An antibody Fv against a Caulobacteraceae ASCH domain protein

The target was an ASCH domain-containing protein from Caulobacteraceae. Its site combined helices, loops and a short stretch of strand, with hydrophobic side chains lying among charged ones.

Target sequence: MVAYSFKPSFIPAIDAGTKRQTIRLPRKRHARAGEALQFFTGPRMKPVRIGAAVCVAAREVRLDFRAATVTIEDAMMIDELEDLNAFAIRDGFLPPEHLRATLWPWEYMSRWWLQTHPDHLLFTGVLIDWEETFVPAAREIAA

Starting Fv: VH: QVQLQQWGAGLLKPSETLSLTCGVYGESISDFYWSWVRQPPGKRLEWIGEIYRKGITDYHPSLKSRVTISLDMSKNQFSLNLTSVTAADTAVYFCAREFGFGFYALDPWGQGTLVTVSS VL: DIQMTQSPSFVSASVGDRVTITCRASQGKIRRLAWYQQKPGKAPKLVIYAISKLHSGVPSRFSGSGSGTEFTLTISSLQPEDFATYYCQHHHSGYSFGQGTKLEIK

A model of the two together, with the target as the first chain:
Amino acid sequence: MVAYSFKPSFIPAIDAGTKRQTIRLPRKRHARAGEALQFFTGPRMKPVRIGAAVCVAAREVRLDFRAATVTIEDAMMIDELEDLNAFAIRDGFLPPEHLRATLWPWEYMSRWWLQTHPDHLLFTGVLIDWEETFVPAAREIAA
Amino acid sequence: QVQLQQWGAGLLKPSETLSLTCGVYGESISDFYWSWVRQPPGKRLEWIGEIYRKGITDYHPSLKSRVTISLDMSKNQFSLNLTSVTAADTAVYFCAREFGFGFYALDPWGQGTLVTVSS
Amino acid sequence: DIQMTQSPSFVSASVGDRVTITCRASQGKIRRLAWYQQKPGKAPKLVIYAISKLHSGVPSRFSGSGSGTEFTLTISSLQPEDFATYYCQHHHSGYSFGQGTKLEIK
């Protein structure tokens, strides 16, 4: 069982099932296919459980935000606009409705990543995906 | 609806510094890559360099030693400095915004500034 | 460095004609290529991006195609306002432009 923490801004997309993956820095242990996932938000000392999922895959990923490419396991390259936008939506980067006519999901993701990881146009990490397996926890805040 | 308007001195002597400014209207300068491009009379467009947010720059290798591109977030402007000019630097200079982040197209462009370096 | 070579250098054509302009790269791996229209005394305007995608507000008579090292811009039915010089452009460690194709309307 592996735990992952999320910023509160991603919770609506996780709950809606549109966010189906997360990208993390490399470390000794990430989830493997078939492992249970526990999702949390809030401060480290007071985590709030979002729900649970099952890891479908954990794969190496490279993001090149200047060249607009995503490479998975050195085997698949995503470089077409429609596919990059779909990848961004799966990661929780659907723009707010008032911006959707003028802001692509991939551009929204790119700007967010560069704000969060300044000067990192190239990123290598682990793509953890759970697809449609997410089950929300009971929470104080009802929808 | 985004518009670029540029200004700066258009007549220089050899060894002077070319200095141009591009004002950005209708969008925040922090959200895009910005380029300077020049066109010598009757010749092709030549890219000079680009900037994205403070500190992320890239310059054409042939100009790198003489070029500085800077952003001014408070004025929503970016600028070009080209030092030690010669007659070979005579051109129309354009600022431009990168369209479609990572898809390497430029739209819109500024109106252009003719810079003449006397011989 | 990758050089872009356009052909023809000049086109003289009539209103209603189909015009094709070719852009060739010196080396392969062009993934994103743009086409610009420039009228005398004006800044360039984006026509096509990502090889074949029509920029917003550009008439549907413009189209782009190609792969590898050879790319084309096509105007299916030439109009008087299409008189201009056309440039292809790619990016590889910076923006690089073709030498241009001047289209004259007769």

All structures and binding effects described here were computed rather than measured. Numbering runs sequentially along each chain, following no antibody scheme. Binder residues are labelled heavy-chain or light-chain, and the starting Fv served as the first lead.

1. With heavy-chain Ile56→Arg and light-chain Arg32→Lys, Ile51→Thr and Gly94→Asp, predicted binding weakened. Light-chain Arg32, in CDR-L1, had hydrogen-bonded to the backbone of target Ala67, Ala68 and Asp79, while the other three positions had made little or no contact. The candidate could not be placed reliably, and no single swap could be blamed.

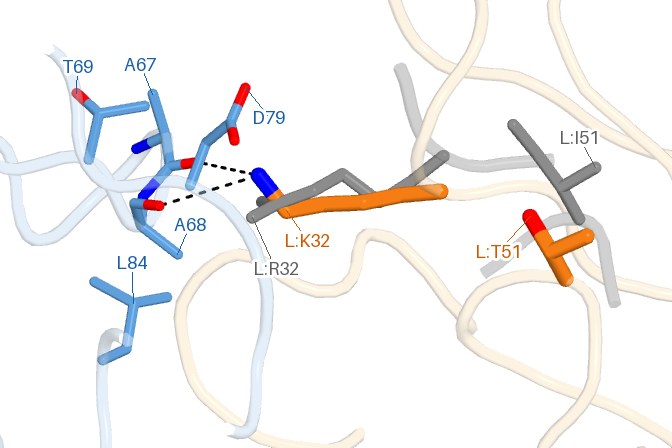
Light-chain Arg32→Lys and Ile51→Thr, with old side chains gray, new ones orange, and target residues including Ala67, Ala68 and Asp79 blue. Dashes in these pictures mark polar contacts in a single prediction; the discussion ignores those that don't recur across predictions.

2. Once heavy-chain Phe103→Met and light-chain Arg32→Gly were in the sequence, computed affinity was lower. The CDR-H3 phenylalanine had rested against target Ala68, Leu81, Leu84 and Trp104. In a shifted pose, methionine reached only Trp104 and Glu107 of the target, and glycine gave up the arginine's hydrogen bonds. Either loss could have mattered.

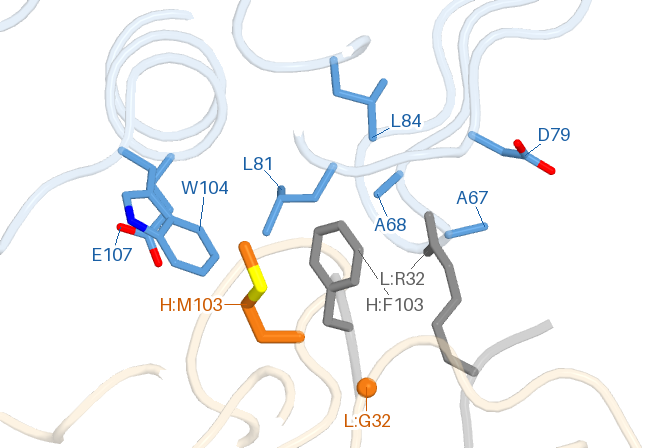
Heavy-chain Phe103→Met and light-chain Arg32→Gly with target Ala68, Asp79, Leu81 and Trp104.

3. When heavy-chain Tyr52→Leu, Glu98→Arg and Gly102→Ala were made with light-chain Arg32→Asn, the Fv was predicted to bind far worse. Heavy-chain Tyr52 had contacted target Leu114, and heavy-chain Glu98 had formed a salt bridge with target Arg66. No dependable complex emerged, leaving repulsion between arginines as one possible cause among several.

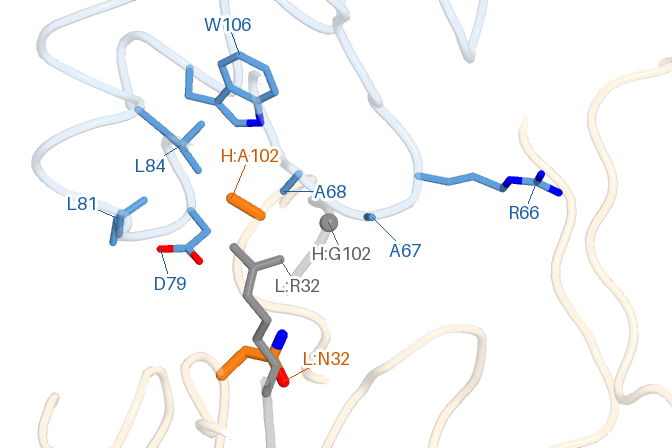
Heavy-chain Gly102→Ala and light-chain Arg32→Asn with target Arg66, Ala67, Ala68 and Asp79.

4. Introduced together, heavy-chain Tyr33→Leu and Tyr104→Phe impaired modelled binding. Both tyrosines, in CDR-H1 and CDR-H3 respectively, had lain against target Arg66, and the second had hydrogen-bonded to the target backbone at Arg66 and Ala67. The new geometry was uncertain, but losing a ring at one position or a hydroxyl at the other may have loosened this grip.

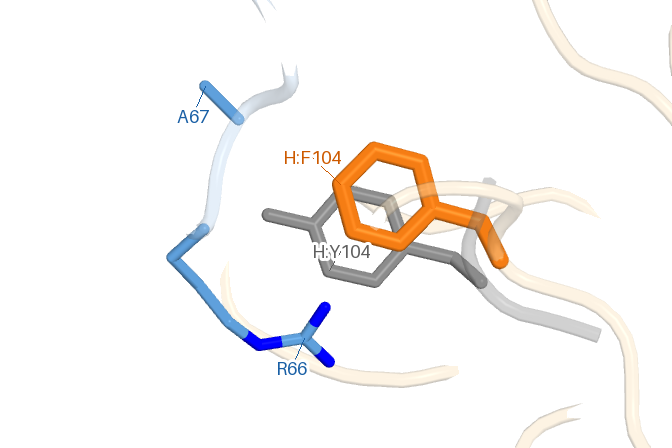
Heavy-chain Tyr104→Phe with target Arg66 and Ala67.

5. Against the current lead, the candidate with light-chain Tyr49→Val and Lys53→Leu lost on predicted affinity. Valine kept the framework contact with target Trp104, while the CDR-L2 leucine traded a salt bridge to target Glu82 for packing against target Leu81 and Trp104. Heavy-chain contacts with target Leu84, Leu114 and Gln115 disappeared, perhaps outweighing the gains.

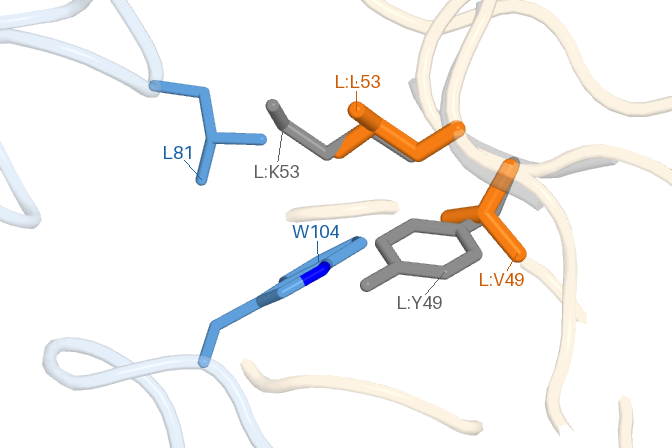
Light-chain Lys53→Leu and Tyr49→Val with target Leu81 and Trp104, the old binder laid onto the new pose.

6. With heavy-chain Phe103→Asp engineered in, the target was expected to find the Fv a far looser partner. No credible pose was found. This lone swap replaced a ring seated among target Ala68, Leu81, Leu84 and Trp104 with a short, charged side chain, which was probably costly to bury on so nonpolar a surface.

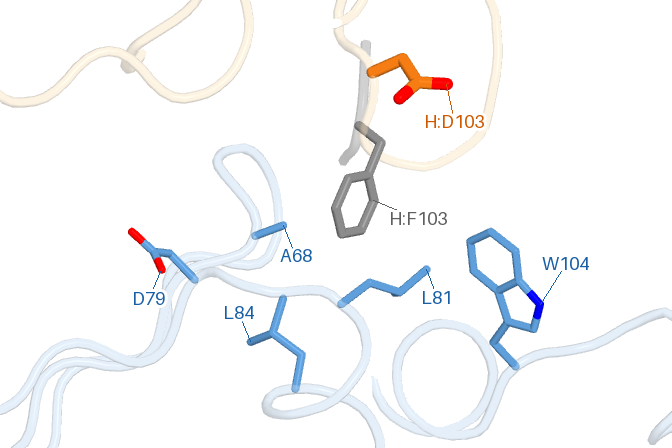
Heavy-chain Phe103→Asp with target Ala68, Leu81, Leu84 and Trp104.

7. With heavy-chain Phe32→Tyr, predicted binding improved, and the candidate became the current lead. This CDR-H1 residue only grazed target Arg111 both before and after gaining its hydroxyl. Elsewhere, light-chain Lys53 settled against target Leu81, but the contacts offered no clear explanation for the gain.

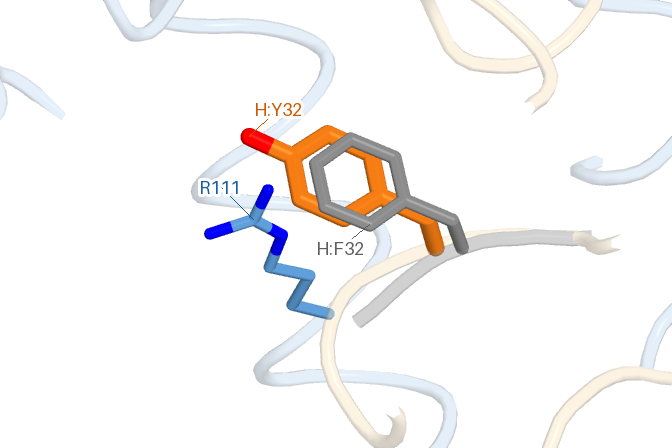
Heavy-chain Phe32→Tyr with target Arg111.

8. Once heavy-chain Glu98→Arg and light-chain Arg32→Phe were present, computed affinity was far lower. The first swap reversed a CDR-H3 charge that had paired with target Arg66. The second removed the hydrogen-bond donors serving target Ala67, Ala68 and Asp79. Both were plausible causes, though the complex could not be modelled with confidence.

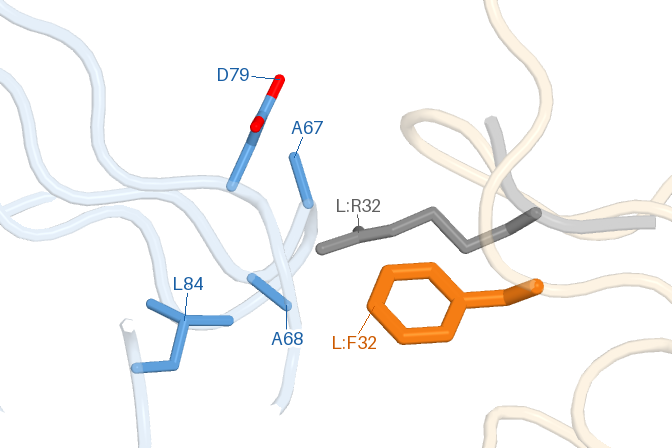
Light-chain Arg32→Phe with target Ala67, Ala68 and Asp79.

9. When heavy-chain Tyr33→Phe and Tyr104→His were made, the Fv was predicted to bind better, and both swaps joined the current lead. Phenylalanine stayed against target Arg66 and also reached target Leu121, a suitable neighbour for a nonpolar ring. Histidine released target Ala67 but kept its packing and backbone hydrogen bond at target Arg66. Heavy-chain Tyr32 also closed onto target Arg111. Neither swap could be credited alone.

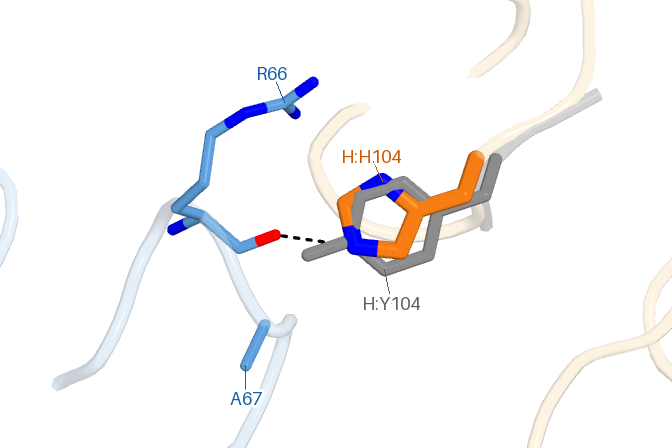
Heavy-chain Tyr104→His with target Arg66 and Ala67.

10. Introduced into CDR-H3, heavy-chain Gly100→Asp impaired predicted binding. The glycine backbone had hydrogen-bonded to target Glu107, whereas aspartate brought a negative charge close to that acid and probably repelled it. Target Arg111 also lost its salt bridge to heavy-chain Asp31 and its hydrogen bond to heavy-chain Tyr32.

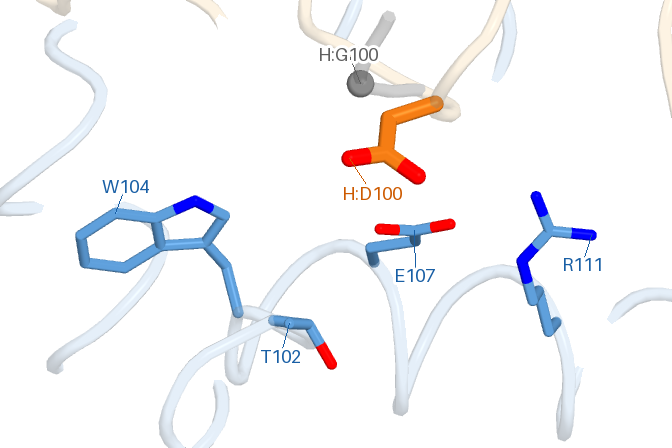
Heavy-chain Gly100→Asp with target Trp104, Glu107 and Arg111.

11. Against the current lead, the candidate with heavy-chain Asp31→Glu, Phe33→Val, Arg53→Lys and Glu98→Asp lost heavily on computed affinity. The original residues had engaged target Arg66, Arg111, Leu114, Gln115 and Leu121. Every charge was conserved, which suggested that side-chain reach or the missing ring mattered, although no trustworthy pose was available to show it.

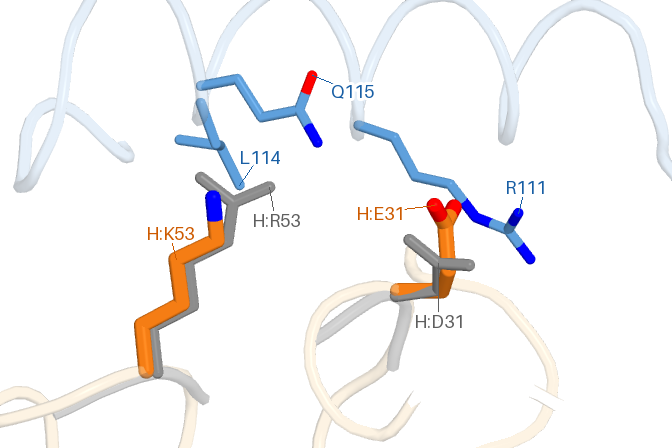
Heavy-chain Arg53→Lys and Asp31→Glu with target Arg111, Leu114 and Gln115, the candidate laid onto the earlier design's pose.

12. With heavy-chain Tyr32→His, Tyr52→Pro, Arg53→Ile and Gly55→Ile built in, the Fv was modelled as a much looser partner. Histidine preserved the hydrogen bond to target Arg111. In CDR-H2, however, proline lost the tyrosine's contact with target Leu114, and isoleucine gave up the arginine's hold on target Leu114 and Gln115. Heavy-chain Ile55 merely brushed target Asp119. This loop's weakened contact probably contributed.

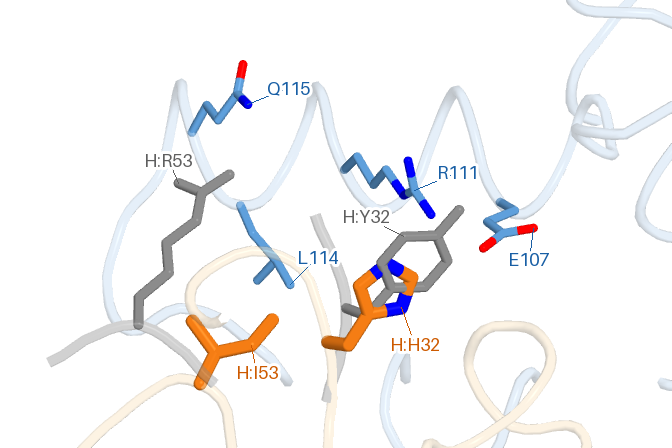
Heavy-chain Tyr32→His and Arg53→Ile with target Arg111, Leu114 and Gln115.

13. With heavy-chain Glu98→Gln and Phe99→Leu, predicted binding weakened. Leucine lay against target Trp104 as phenylalanine had, but neutral glutamine could not maintain the salt bridge to target Arg66, and heavy-chain His104 shifted its packing from that arginine to target Ala67. A poorer hold on the arginine was a plausible cause, though the swaps were not separated.

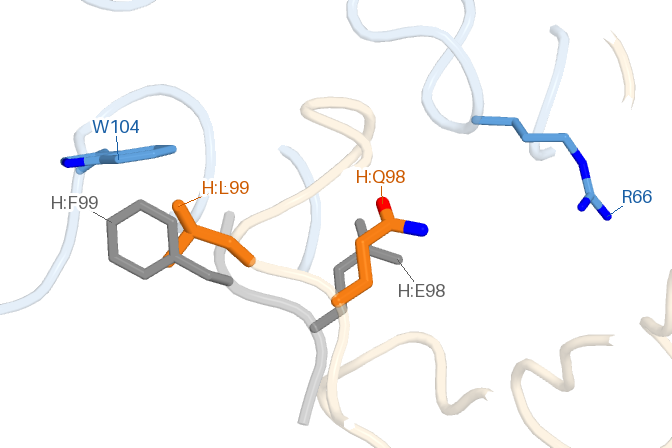
Heavy-chain Phe99→Leu and Glu98→Gln with target Arg66 and Trp104.

14. Once heavy-chain Gly102→Asp was in CDR-H3, computed affinity was lower. Glycine had skimmed the target from Phe65 to Ala68. Aspartate made new contacts with target Leu81 and Trp106 but sat near target Glu107, and several heavy-chain interactions with target Arg111 were lost. Those losses and the like charges apparently outweighed the added contact.

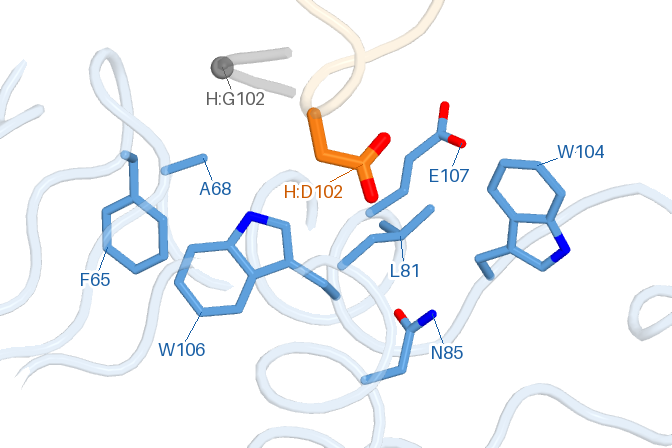
Heavy-chain Gly102→Asp with target Leu81, Trp106 and Glu107.

15. When heavy-chain His104→Ile was made, the Fv was predicted to bind worse. Histidine had leaned on target Arg66 and hydrogen-bonded to its backbone, whereas isoleucine made no lasting contact. Neighbouring heavy-chain Phe103 also parted from target Ala68. The position seemed to favor a ring able to donate a hydrogen bond.

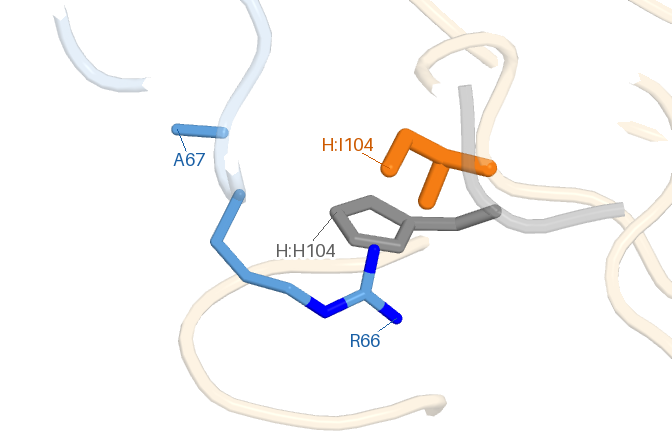
Heavy-chain His104→Ile with target Arg66 and Ala67.

16. Introduced together, heavy-chain Ile56→Asp and Gly100→Leu and light-chain Arg32→Lys and Lys53→Asn improved predicted binding, and all four entered the current lead. Leucine exchanged the glycine's backbone hydrogen bond for hydrophobic contact with target Leu81 and Trp104. The new lysine kept the arginine's hydrogen bonds and pressed against target Ala68, while aspartate met target Leu121 despite the nearby charge of target Asp119. Heavy-chain Gly102 gained a backbone-to-backbone hydrogen bond with target Phe65. Asparagine gave up the salt bridge to target Glu82, and heavy-chain Glu98 lost its bridge to target Arg66. Added packing may have compensated, but no swap was isolated.

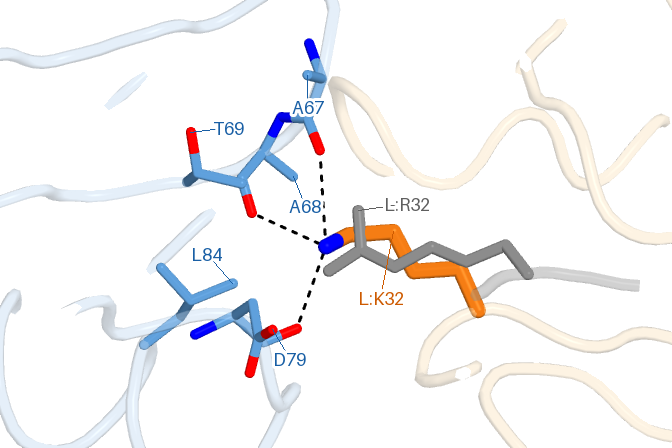
Light-chain Arg32→Lys with target Ala67, Ala68 and Asp79.

17. Against the current lead, the light-chain His91→Asn candidate roughly tied on predicted affinity and was not adopted. Neither side chain at this CDR-L3 position made a stable contact with the target. Heavy-chain Leu100 gained contact with target Glu107, without evident benefit.

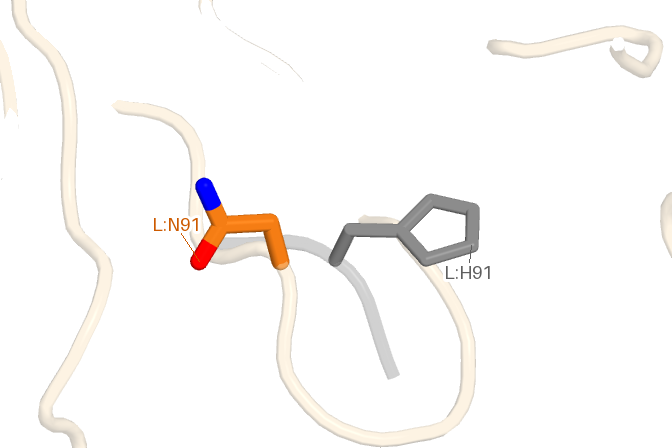
Light-chain His91→Asn, with no target residue near enough to be drawn.

The best design was candidate 16. It carried heavy-chain Phe32→Tyr, Tyr33→Phe, Ile56→Asp, Gly100→Leu and Tyr104→His, with light-chain Arg32→Lys and Lys53→Asn. It was predicted to bind far better than the starting Fv, and its interface was modelled with moderate confidence.

Final Fv: VH: QVQLQQWGAGLLKPSETLSLTCGVYGESISDYFWSWVRQPPGKRLEWIGEIYRKGDTDYHPSLKSRVTISLDMSKNQFSLNLTSVTAADTAVYFCAREFLFGFHALDPWGQGTLVTVSS VL: DIQMTQSPSFVSASVGDRVTITCRASQGKIRKLAWYQQKPGKAPKLVIYAISNLHSGVPSRFSGSGSGTEFTLTISSLQPEDFATYYCQHHHSGYSFGQGTKLEIK

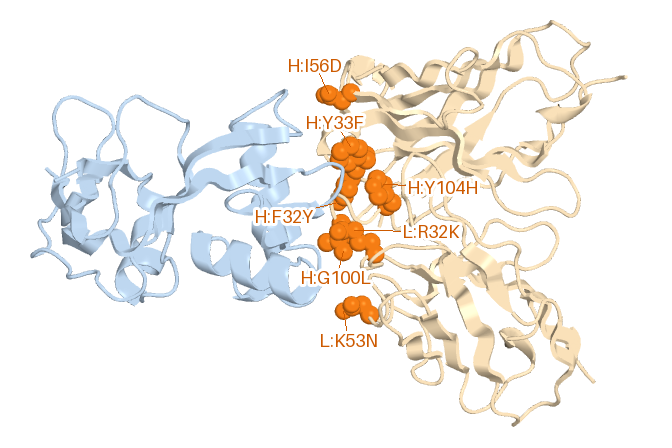
The whole final complex, with the target pale blue, the binder pale orange and side chains that differ from the start as orange spheres.

The predictions favored a hydrophobic CDR-H3. Heavy-chain Phe103 covered target Ala68, Leu81 and Leu84, heavy-chain Leu100 met target Leu81 and Trp104, and heavy-chain Phe101, which was never varied, lay along the target helix from Glu107 to Leu114. Around target Arg66, they favored an aromatic ring at heavy-chain position 33 and a hydrogen-bonding ring at heavy-chain position 104, with heavy-chain Glu50 supplying a counter-charge. Tyrosine was preferred to phenylalanine at heavy-chain position 32, beside target Arg111. Every lead kept a long, basic donor at light-chain position 32 for the target backbone at Ala67, Ala68 and Asp79.

The clearest swaps to avoid were aspartate at heavy-chain positions 100, 102 or 103 and isoleucine at heavy-chain position 104, each of which lowered predicted affinity on its own. Replacing heavy-chain Tyr52 or Glu98 also looked unfavorable, though only in combined swaps. Individual salt bridges appeared more negotiable, since the best design gave some up while extending its packing and backbone hydrogen bonding.